Interviewer: What is the target, and what are we looking at?

Designer: A DUF3240 domain-containing protein from a Rhodocyclaceae bacterium. Every structure and every effect on binding discussed here comes from a prediction model, not from a laboratory test, so whether any of these designs really binds is unknown. The target sequence: MSSTRHNACLKLILPSALEEQVIDHLLRHPEGVGPFLAYRADGHGRPGSIASSGEQVRGRAARVVVEIQLDAGRAPALVAGLKAELPNADIAWWLTPLMDSGDFS

Interviewer: And the starting binder?

Designer: An antibody Fv, with H: marking heavy-chain residues and L: light-chain ones, each chain numbered sequentially. Residues without a prefix belong to the target. The starting chains: VH: QVQLVQSEAEVKKPGSSVKVSCKASGGTFNNYVISWVRQAPGQGLEWMGGIVPILDITNYAQKFQGRVTITADKSTSTAYMELSSLRSEDTAVYYCARTNDYDPDSLGLPLAYWGQGTLVTVSS VL: DIQMTQSPSSLSASVGDRVTITCRASQSVSKYLNWYQQKPGKAPKLLIYAADKLQSGVPSRFSGSGSGTDFTLTISSLQPEDFATYYCQQDYDTPWTFGQGTKVEIK

Predicted structure:
């Protein structure tokens, strides 16, 4: 029976241009939000989210994915805070339960 | 305005189970923590556990692990707490509570909205 | 589990007095500390969250301070309706835990 202090994963999908601002937001909550990963991906299937001429031609949008492990109860609060700072931003998100987690330390 | 209405007081025999309901109205339910807190006569507050209904994720205080089951029905905005193998020391008022509306500057989970409490009396 | 210890267990004060209640956590809870007021026969009422943030609808005579392990609730000018028991509670790590309570009696 593991301690599951981080029992959910919040995934944010955002335009590359917003990466710095989102990362800065997360860093303001170091004890409420643990370490997170950011990586690049191509977005598909959302025509309104395609901003550049190159993206419009290929039908793909350059994205940054941010993965955050946290307490499930805090994830909606973090989403609300991001929405308040970045209203109407082209950010998608989803939240999944995390069955177990750990590290080798 | 958010309101939590709990089921009526119950009298139970030792060894039986009780299931207390908590219906939320006047606000959203599914993406908040719903907690259960009890208070024995003349005693302080004791957190038993909670649920995030949209994820169906529960946490239980270890003291109650194995005896308490917390569930939620998202379609009716109702949470339930079932406590089994009742003993006389389980006589208490049982509260449900929902976490506060979210503050963009805080990731805290304070319990802002409380039900009226449900007295459960365990006696032979 | 994180243990929360309140001081004092009870106190008597006059209307208009400044009242201070302290709460100590057995380990750091950062600013994840809440204060509740409970009157006899009633559910608890949230006063302060995140150590120092005043809940909507709570009079400004209530304030909170602290971070880490040591926290304080202050009532700047005690009113007759402030007769109650006060609880601190941490929401840093499960199980969420409450202090044992501080009963404030009006002289």
């Amino acid at each position: 029976m593991s301690s599951t202090r981080h029992n959910a994963c919040l995934k944010l999908i955002l335009p590359s241009a917003l990466e710095e601002q989102v990362i800065d937001h997360l860093l303001r909550h170091p004890e409420g939000v643990g370490p997170f990963l950011a990586y690049r991906a191509d977005g598909h299937g959302r025509p309104g989210s395609i901003a550049s001429s190159g993206e419009q031609v290929r039908g793909r949008a350059a994205r940054v994915v941010v993965e955050i492990q946290l307490d499930a109860g805090r994830a909606p609060a973090l989403v609300a805070g991001l929405k308040a700072e970045l209203p109407n931003a082209d950010i998608a998100w989803w939240l999944t339960p995390l069955m177990d987690s750990g590290d080798f330390s | 305005q958010v309101q939590l209405v709990q089921s009526e007081a119950e009298v139970k025999k030792p060894g039986s189970s009780v299931k207390v309901s908590c219906k939320a109205s006047g606000g959203t339910f599914n993406n908040y923590v719903i907690s259960w807190v009890r208070q024995a006569p003349g005693q302080g507050l004791e957190w038993m556990g909670g649920i995030v209904p949209i994820l169906d994720i529960t946490n239980y205080a270890q003291k109650f692990q194995g005896r308490v089951t917390i569930t939620a029905d998202k379609s009716t905005s109702t949470a339930y707490m079932e406590l089994s193998s009742l003993r006389s020391e389980d006589t208490a008022v049982y509260y449900c509570a929902r976490t506060n509306d979210y503050d963009p500057d805080s990731l805290g989970l304070p319990l802002a909205y409380w039900g009226q409490g449900t007295l459960v009396t365990v006696s032979s | 589990d994180i243990q929360m210890t309140q001081s004092p267990s009870s106190l008597s004060a006059s209307v208009g007095d400044r009242v201070t209640i302290t709460c100590r956590a057995s380990q750091s809870v950062s600013k994840y500390l809440n204060w509740y007021q409970q009157k006899p026969g009633k559910a608890p009422k949230l006063l302060i969250y995140a150590a120092d943030k005043l809940q909507s609808g709570v009079p400004s005579r209530f304030s909170g301070s602290g971070s880490g392990t040591d926290f304080t609730l202050t009532i700047s000018s005690l009113q007759p309706e402030d007769f109650a028991t006060y609880y601190c509670q941490q929401d840093y790590d499960t199980p969420w835990t409450f202090g044992q309570g501080t009963k404030v009696e009006i002289k």

Interviewer: How does it sit?

Designer: The H3 loop lies at the centre. H:L107 touches H29, G32, R74, A77 and L78, and its backbone hydrogen-bonds to R74. H:L109 rests on G73 and R74, H:Y102 on P76 and A77, H:P104 on A84. From H2, H:V52 meets A72, H:L55 meets L95, and H:I57 meets N7 and P97. On the light side, L:S30 hydrogen-bonds to E31, and the L:Y32 side chain bonds to the backbone of G32 while covering G32 and R74. L:D91 and L:Y92 each offer a backbone hydrogen bond to R74, and L:Y92 also covers R5.

Interviewer: Round 1 is H:Y102E + H:P104D + H:L107F, all in H3. Does this variant bind the target less or more avidly than the baseline?

Designer: Far less avidly, by prediction, so the baseline stands. The model finds no reliable placement for the new side chains. Two acids replace side chains that sat on P76, A77 and A84, and charge probably suits those nonpolar neighbours poorly. The share due to H:L107F can't be separated.

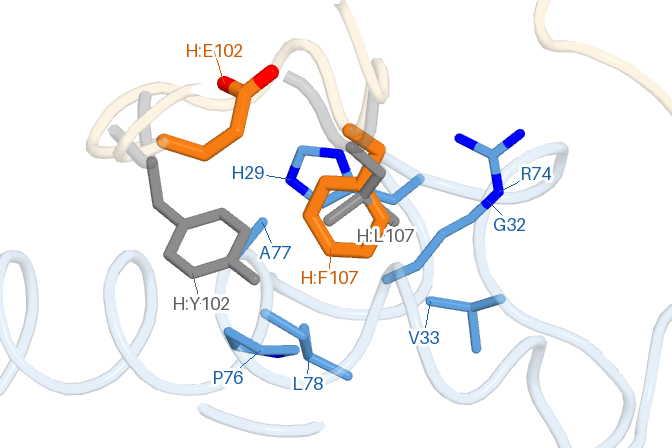
H:Y102E and H:L107F in close-up near H29, R74, P76, A77 and L78, with old side chains gray, new ones orange and target residues blue. The close-ups each come from a single predicted structure, whose polar contacts are dashed; the text goes by what most predictions agree on, which may be fewer bonds.

Interviewer: Round 2, also in H3. Statement: H:G108R + H:L109D would impair recognition of the target. True?

Designer: True; the predicted loss is large, and neither mutation is kept. H:G108 only grazes R74, while H:L109 rests on G73 and R74. Neither replacement gets a trustworthy position. An arginine brought up to R74 puts like charges together, a plausible part of the problem.

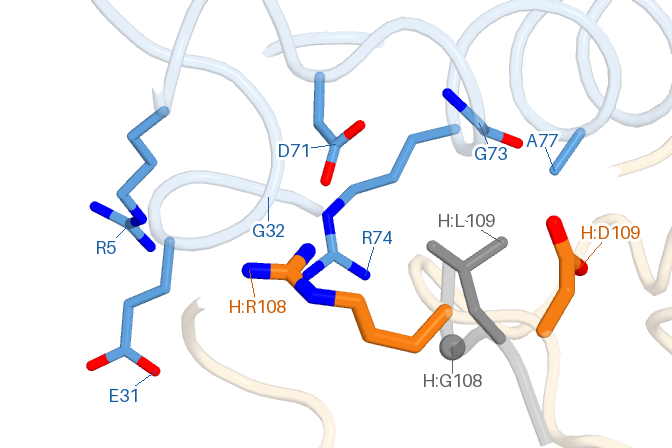
H:G108R and H:L109D, laid onto the earlier design's pose, near G73 and R74.

Interviewer: Round 3: H:N59Y in H2, with H:Y102L + H:L107Y in H3. Does it help or hurt?

Designer: Neither; the prediction is about level, and the baseline is unchanged. H:Y59 gains hydrogen bonds to D71 and the backbone of G73. H:L102 keeps P76 and A77. H:Y107 reaches H25 and E31 but gives up G32 and R74 side-chain packing, keeping its backbone bond to R74. Gains and losses may simply offset.

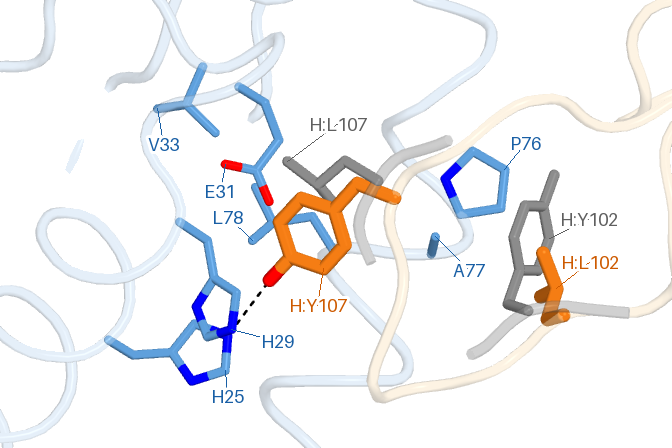
H:Y102L and H:L107Y near H25, H29, E31, P76, A77 and L78.

Interviewer: Round 4 pairs H:N31L in H1 with L:Y32E in L1. Compare it with the baseline: which binds the target more tightly?

Designer: The baseline, by prediction, and it carries on. H:N31 was only brushing P76, but L:Y32 was bonded to the backbone of G32 and covering R74. Neither new residue is placed with confidence. L:E32 would sit near E31, where two negative charges likely repel.

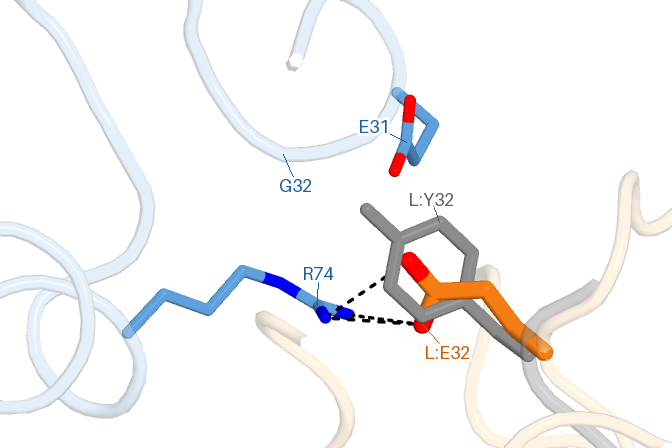
L:Y32E near E31, G32 and R74.

Interviewer: Round 5 stays on the light chain: L:S30N + L:Y32L in L1 and L:Y92W in L3. Good or bad for binding?

Designer: Good, by prediction, and all three become part of the baseline. L:N30 still touches E31, without the serine's hydrogen bond. L:L32 trades G32 and R74 for E31. L:W92 covers both R5 and E31, and its backbone bond moves from R74 to R5. Elsewhere L:D91 forms a salt bridge with R74 and H:L107 picks up E31, while H:V52 and H:P104 lose A72 and A84. The larger aromatic surface of tryptophan may help, but the three came together.

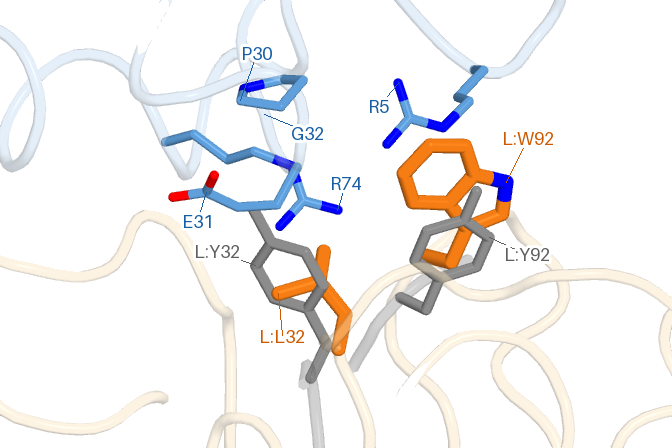
L:Y32L and L:Y92W near R5, E31, G32 and R74.

Interviewer: Round 6: H:Y102I in H3, L:L32M in L1 and L:D93K in L3. Less or more avidly than the new baseline?

Designer: Less avidly, the model predicts, so none is adopted. H:I102 keeps P76 and A77, and L:M32 keeps E31. L:D93, however, was resting on R5, and L:K93 only skims S2 and T4. The L:D91 salt bridge and the H:L107 contacts with E31 also vanish. Swapping an acid for a base beside R5 is a likely contributor.

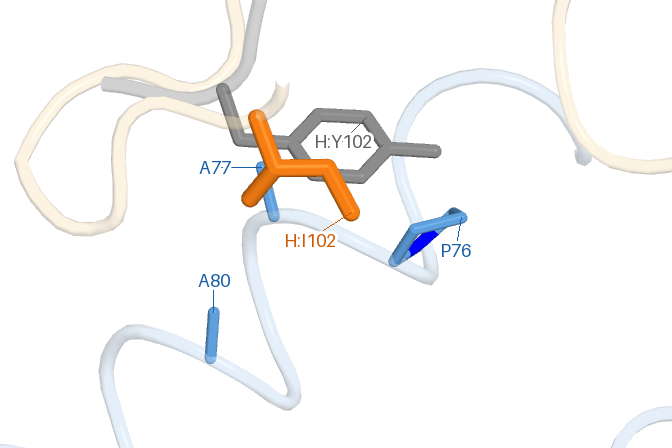
H:Y102I near P76, A77 and A80.

Interviewer: Round 7. Statement: H:N31S in H1 with H:G108I + H:L109Y in H3 would impair recognition. True?

Designer: True, and severely, according to the prediction; the baseline holds. H:L109 loses its settled place on G73 and R74, and none of the three new residues is confidently located. Side-chain bulk where H:G108 had none may crowd the loop, though the trio can't be untangled.

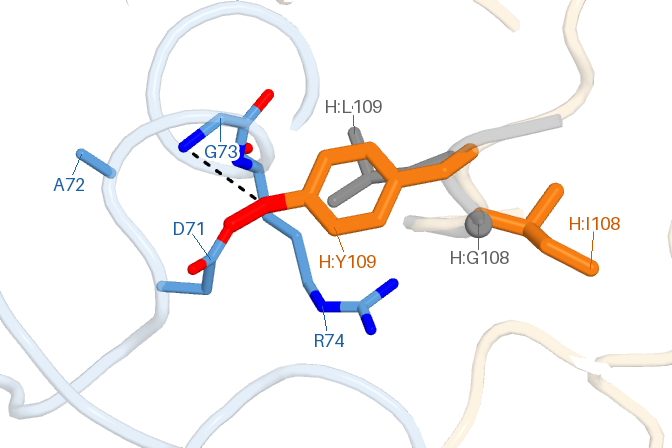
H:G108I and H:L109Y near D71, A72, G73 and R74.

Interviewer: Round 8: H:N31V in H1 plus H:Y102V in H3. Help or hurt?

Designer: Neither, as predicted; it's roughly a tie and the baseline remains. H:V31 still just grazes P76, and H:V102 still covers P76 and A77. H:V52 regains A72 and H:P104 finds A80, while H:L107 loses its backbone bond to E31. A smaller nonpolar side chain seems enough at H:102.

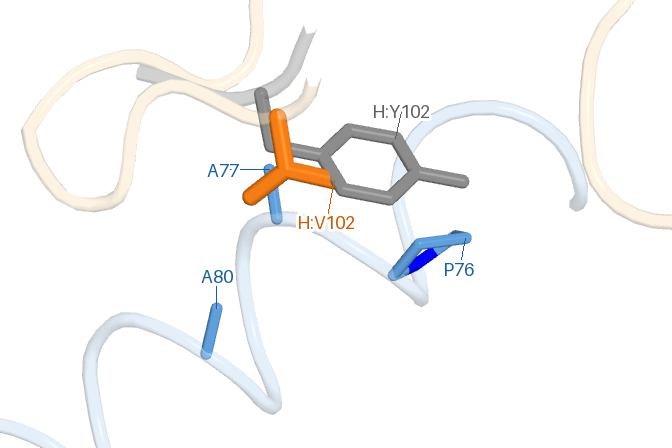
H:Y102V near P76, A77 and A80.

Interviewer: Round 9: H:N59T in H2 with H:L107F + H:L109Q in H3. Which binds more tightly, this variant or the baseline?

Designer: The baseline, by a wide predicted margin. H:N59 was only lightly near N7 and D71, but the two leucines carried broad contacts, H:L107 on H29, E31, G32, A77 and L78, and H:L109 on G73 and R74. All three replacements lack a dependable pose. Polar glutamine gives up nonpolar surface, which may matter.

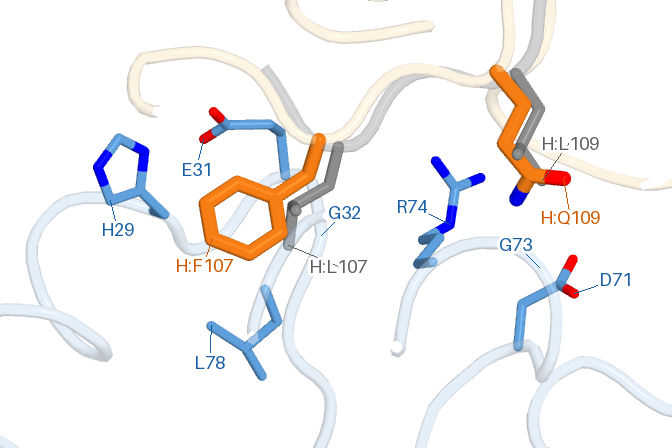
H:L107F and H:L109Q near H29, E31, G73, R74 and L78.

Interviewer: Round 10: H:V52S in H2, H:D105N + H:L107H in H3. Good or bad for binding?

Designer: Bad, and by a lot in the model's view; nothing carries over. H:V52 and H:D105 made only glancing contacts, so the central H:L107 is the biggest contact at stake. Histidine is more polar than leucine and perhaps fits less well against A77 and L78. The new contacts can't be read with confidence.

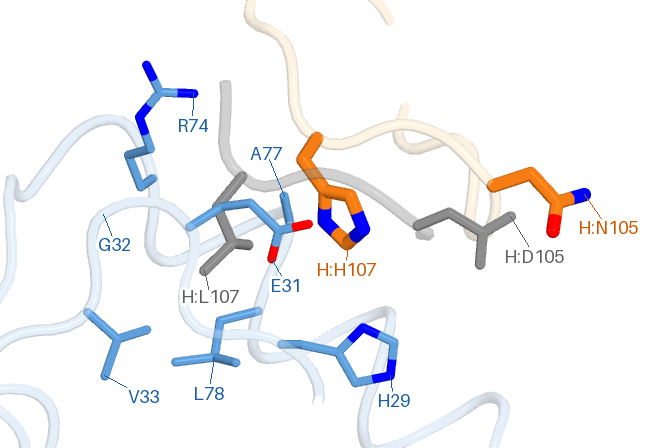
H:D105N and H:L107H near H29, E31, R74, A77 and L78.

Interviewer: Round 11: L:N30R + L:L32F in L1 and L:D93P in L3. Less or more avidly?

Designer: Far less avidly, it is predicted, and the baseline is retained. L:N30 and L:L32 both sat on E31, and L:D93 on R5. No replacement settles into a clear position. Arginine might have been expected to like E31, so charge alone doesn't explain this; L:D93P does remove the acid beside R5.

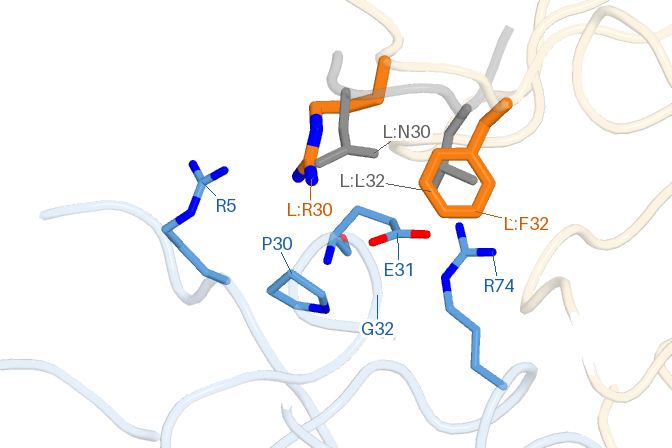
L:N30R and L:L32F near R5, E31, G32 and R74.

Interviewer: Round 12, all in H3. Statement: H:Y102F + H:S106N + H:L109M would impair recognition. True?

Designer: Not true; predicted recognition holds steady, and the baseline doesn't change. H:F102 keeps P76 and A77 and adds A80. H:N106 still skims H29 and E31. H:M109 keeps G73 and R74 and adds D71. The L:D91 salt bridge with R74 disappears. These swaps largely preserve nonpolar character at H:102 and H:109, which probably explains the tolerance.

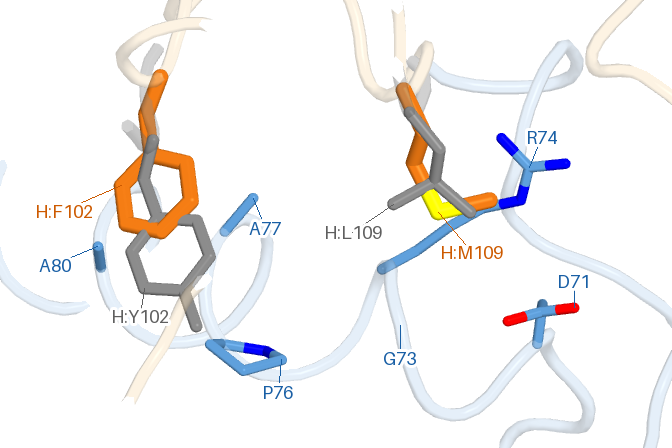
H:Y102F and H:L109M near D71, G73, R74, P76, A77 and A80.

Interviewer: Round 13: H:L107I + H:G108L in H3, with L:W92G in L3. Help or hurt?

Designer: Hurts, and the predicted drop is large; the baseline stays. L:W92 was covering R5 and E31, and glycine has no side chain to do that. H:I107 and H:L108 also lack a confident pose, so the blame can't be divided.

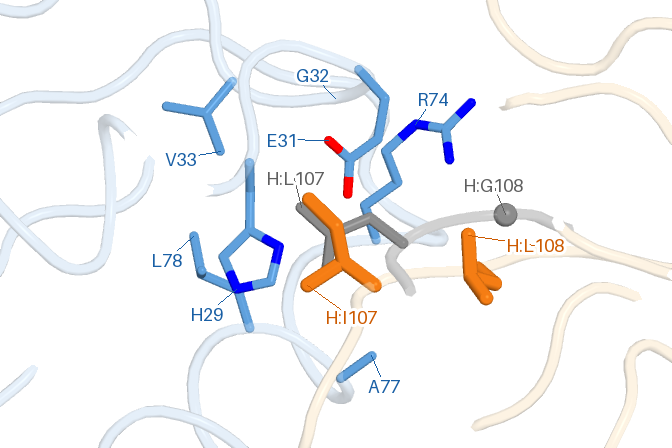
H:L107I and H:G108L near H29, E31, G32, R74, A77 and L78.

Interviewer: Round 14: H:V33K in H1, L:D93G + L:T94Y in L3. Compare it with the baseline: which binds more tightly?

Designer: The variant, by prediction, so all three mutations join the baseline. H:K33 swaps its G73 contact for a salt bridge with D71. L:Y94 hydrogen-bonds to D71 and covers it, where L:T94 had no steady contact. L:G93 merely grazes R5. H:V52 regains A72 and H:N59 bonds to N7. Two new partners for D71 offer a reasonable explanation.

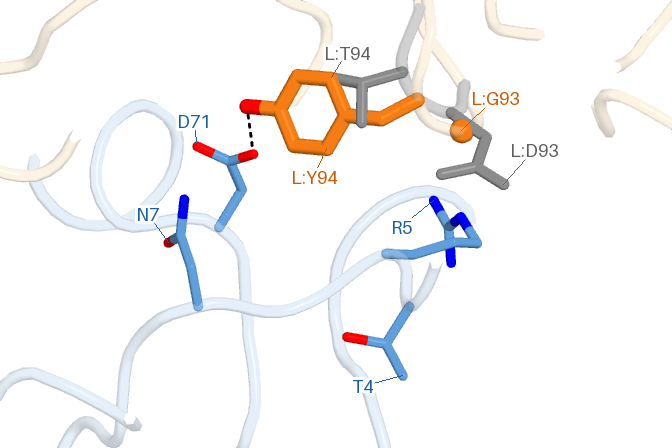
L:D93G and L:T94Y near T4, R5, N7 and D71.

Interviewer: Round 15: H:D103Y + H:S106R in H3 and L:D91W in L3. Good or bad?

Designer: Bad, with a large predicted loss, so the baseline is kept. H:D103 and H:S106 were peripheral, but L:D91 held R74 through a backbone hydrogen bond and a salt bridge. Tryptophan can't supply that negative charge, a likely factor. None of the new residues is modelled reliably.

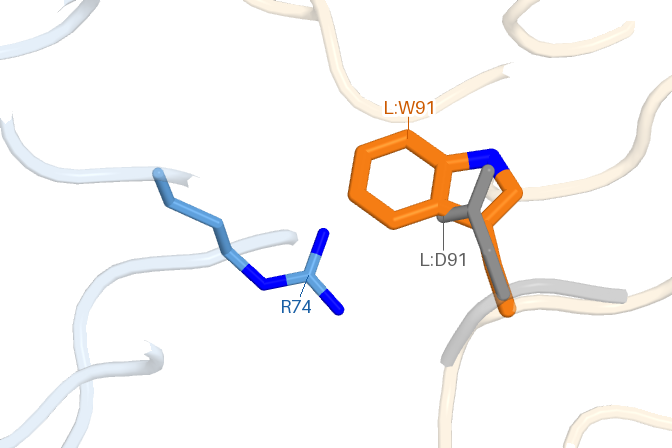
L:D91W, laid onto the earlier design's pose, near R74.

Interviewer: Round 16: H:S106K in H3 and L:W92E in L3. Less or more avidly?

Designer: Far less avidly, the prediction says, and neither is carried forward. L:W92 was covering R5 and E31. Glutamate loses the aromatic surface and brings a negative charge near E31, although R5 is close too. Both new positions are uncertain.

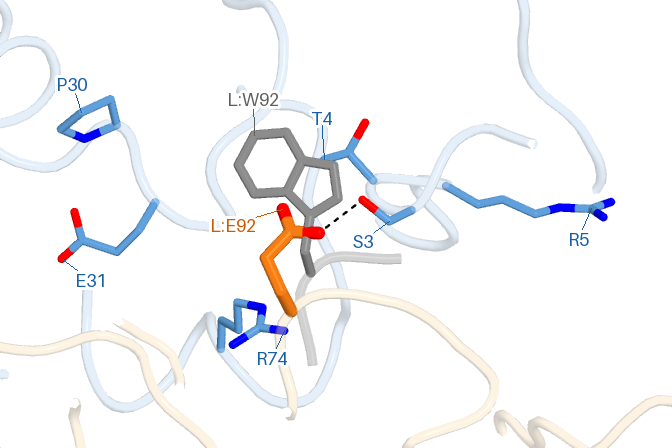
L:W92E near T4, R5, P30, E31 and R74.

Interviewer: Round 17: H:N59F in H2, with L:G93D putting the original aspartate back in L3. Statement: this would impair recognition. True?

Designer: Not true; recognition is predicted to improve, and both enter the baseline. H:F59 covers G73, giving up the bond to N7. L:D93 hydrogen-bonds to T4 and rests on R5, an attraction of opposite charges. H:L55 adds P76, and the backbones of H:P104 and L:W92 bond to H29 and R74. The H:K33 salt bridge with D71 is lost, as are H:V52 on A72 and H:I57 on N7, so the gain comes despite real losses.

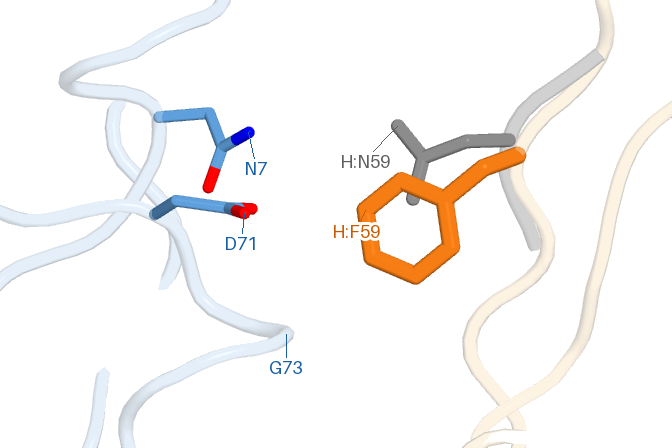
H:N59F near N7, D71 and G73, with the old binder laid onto the new pose.

Interviewer: So which design ends up as the overall best?

Designer: The one from round 17, predicted to be far better than the start. It carries H:V33K, H:N59F, L:S30N, L:Y32L, L:Y92W and L:T94Y. Its sequence: VH: QVQLVQSEAEVKKPGSSVKVSCKASGGTFNNYKISWVRQAPGQGLEWMGGIVPILDITFYAQKFQGRVTITADKSTSTAYMELSSLRSEDTAVYYCARTNDYDPDSLGLPLAYWGQGTLVTVSS VL: DIQMTQSPSSLSASVGDRVTITCRASQSVNKLLNWYQQKPGKAPKLLIYAADKLQSGVPSRFSGSGSGTDFTLTISSLQPEDFATYYCQQDWDYPWTFGQGTKVEIK

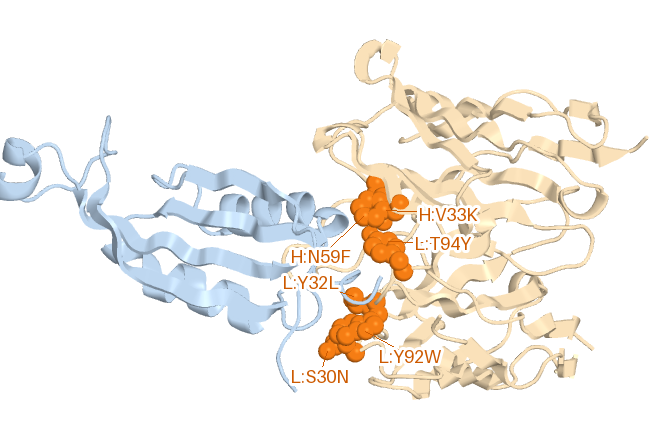
The whole final complex, target pale blue and binder pale orange, with side chains that differ from the start as orange spheres.

Interviewer: What does this target want from a binder?

Designer: The predictions favor a nonpolar H3 centre. Leucine at H:107 spans H29 to L78; tyrosine held level there, while phenylalanine, histidine and isoleucine appeared only in losing groups. H:109 favors leucine or methionine, and H:108 glycine. H:102 accepts tyrosine, phenylalanine, leucine or valine against P76 and A77, but glutamate there came with a large loss.

On the light chain, they favor tryptophan at L:92 over R5 and E31, leucine at L:32 by E31, aspartate at L:91 by R74 and at L:93 by R5, and tyrosine at L:94 for D71. Phenylalanine at H:59 suits G73. Lysine at H:33 came in with a gain, but its salt bridge didn't last, so its value is unclear.

What to avoid: acids at H:102, H:109, L:32 or L:92, bulk at H:108, and lysine at L:93. Mutations always came in groups, so each of these is a lean, not a proof.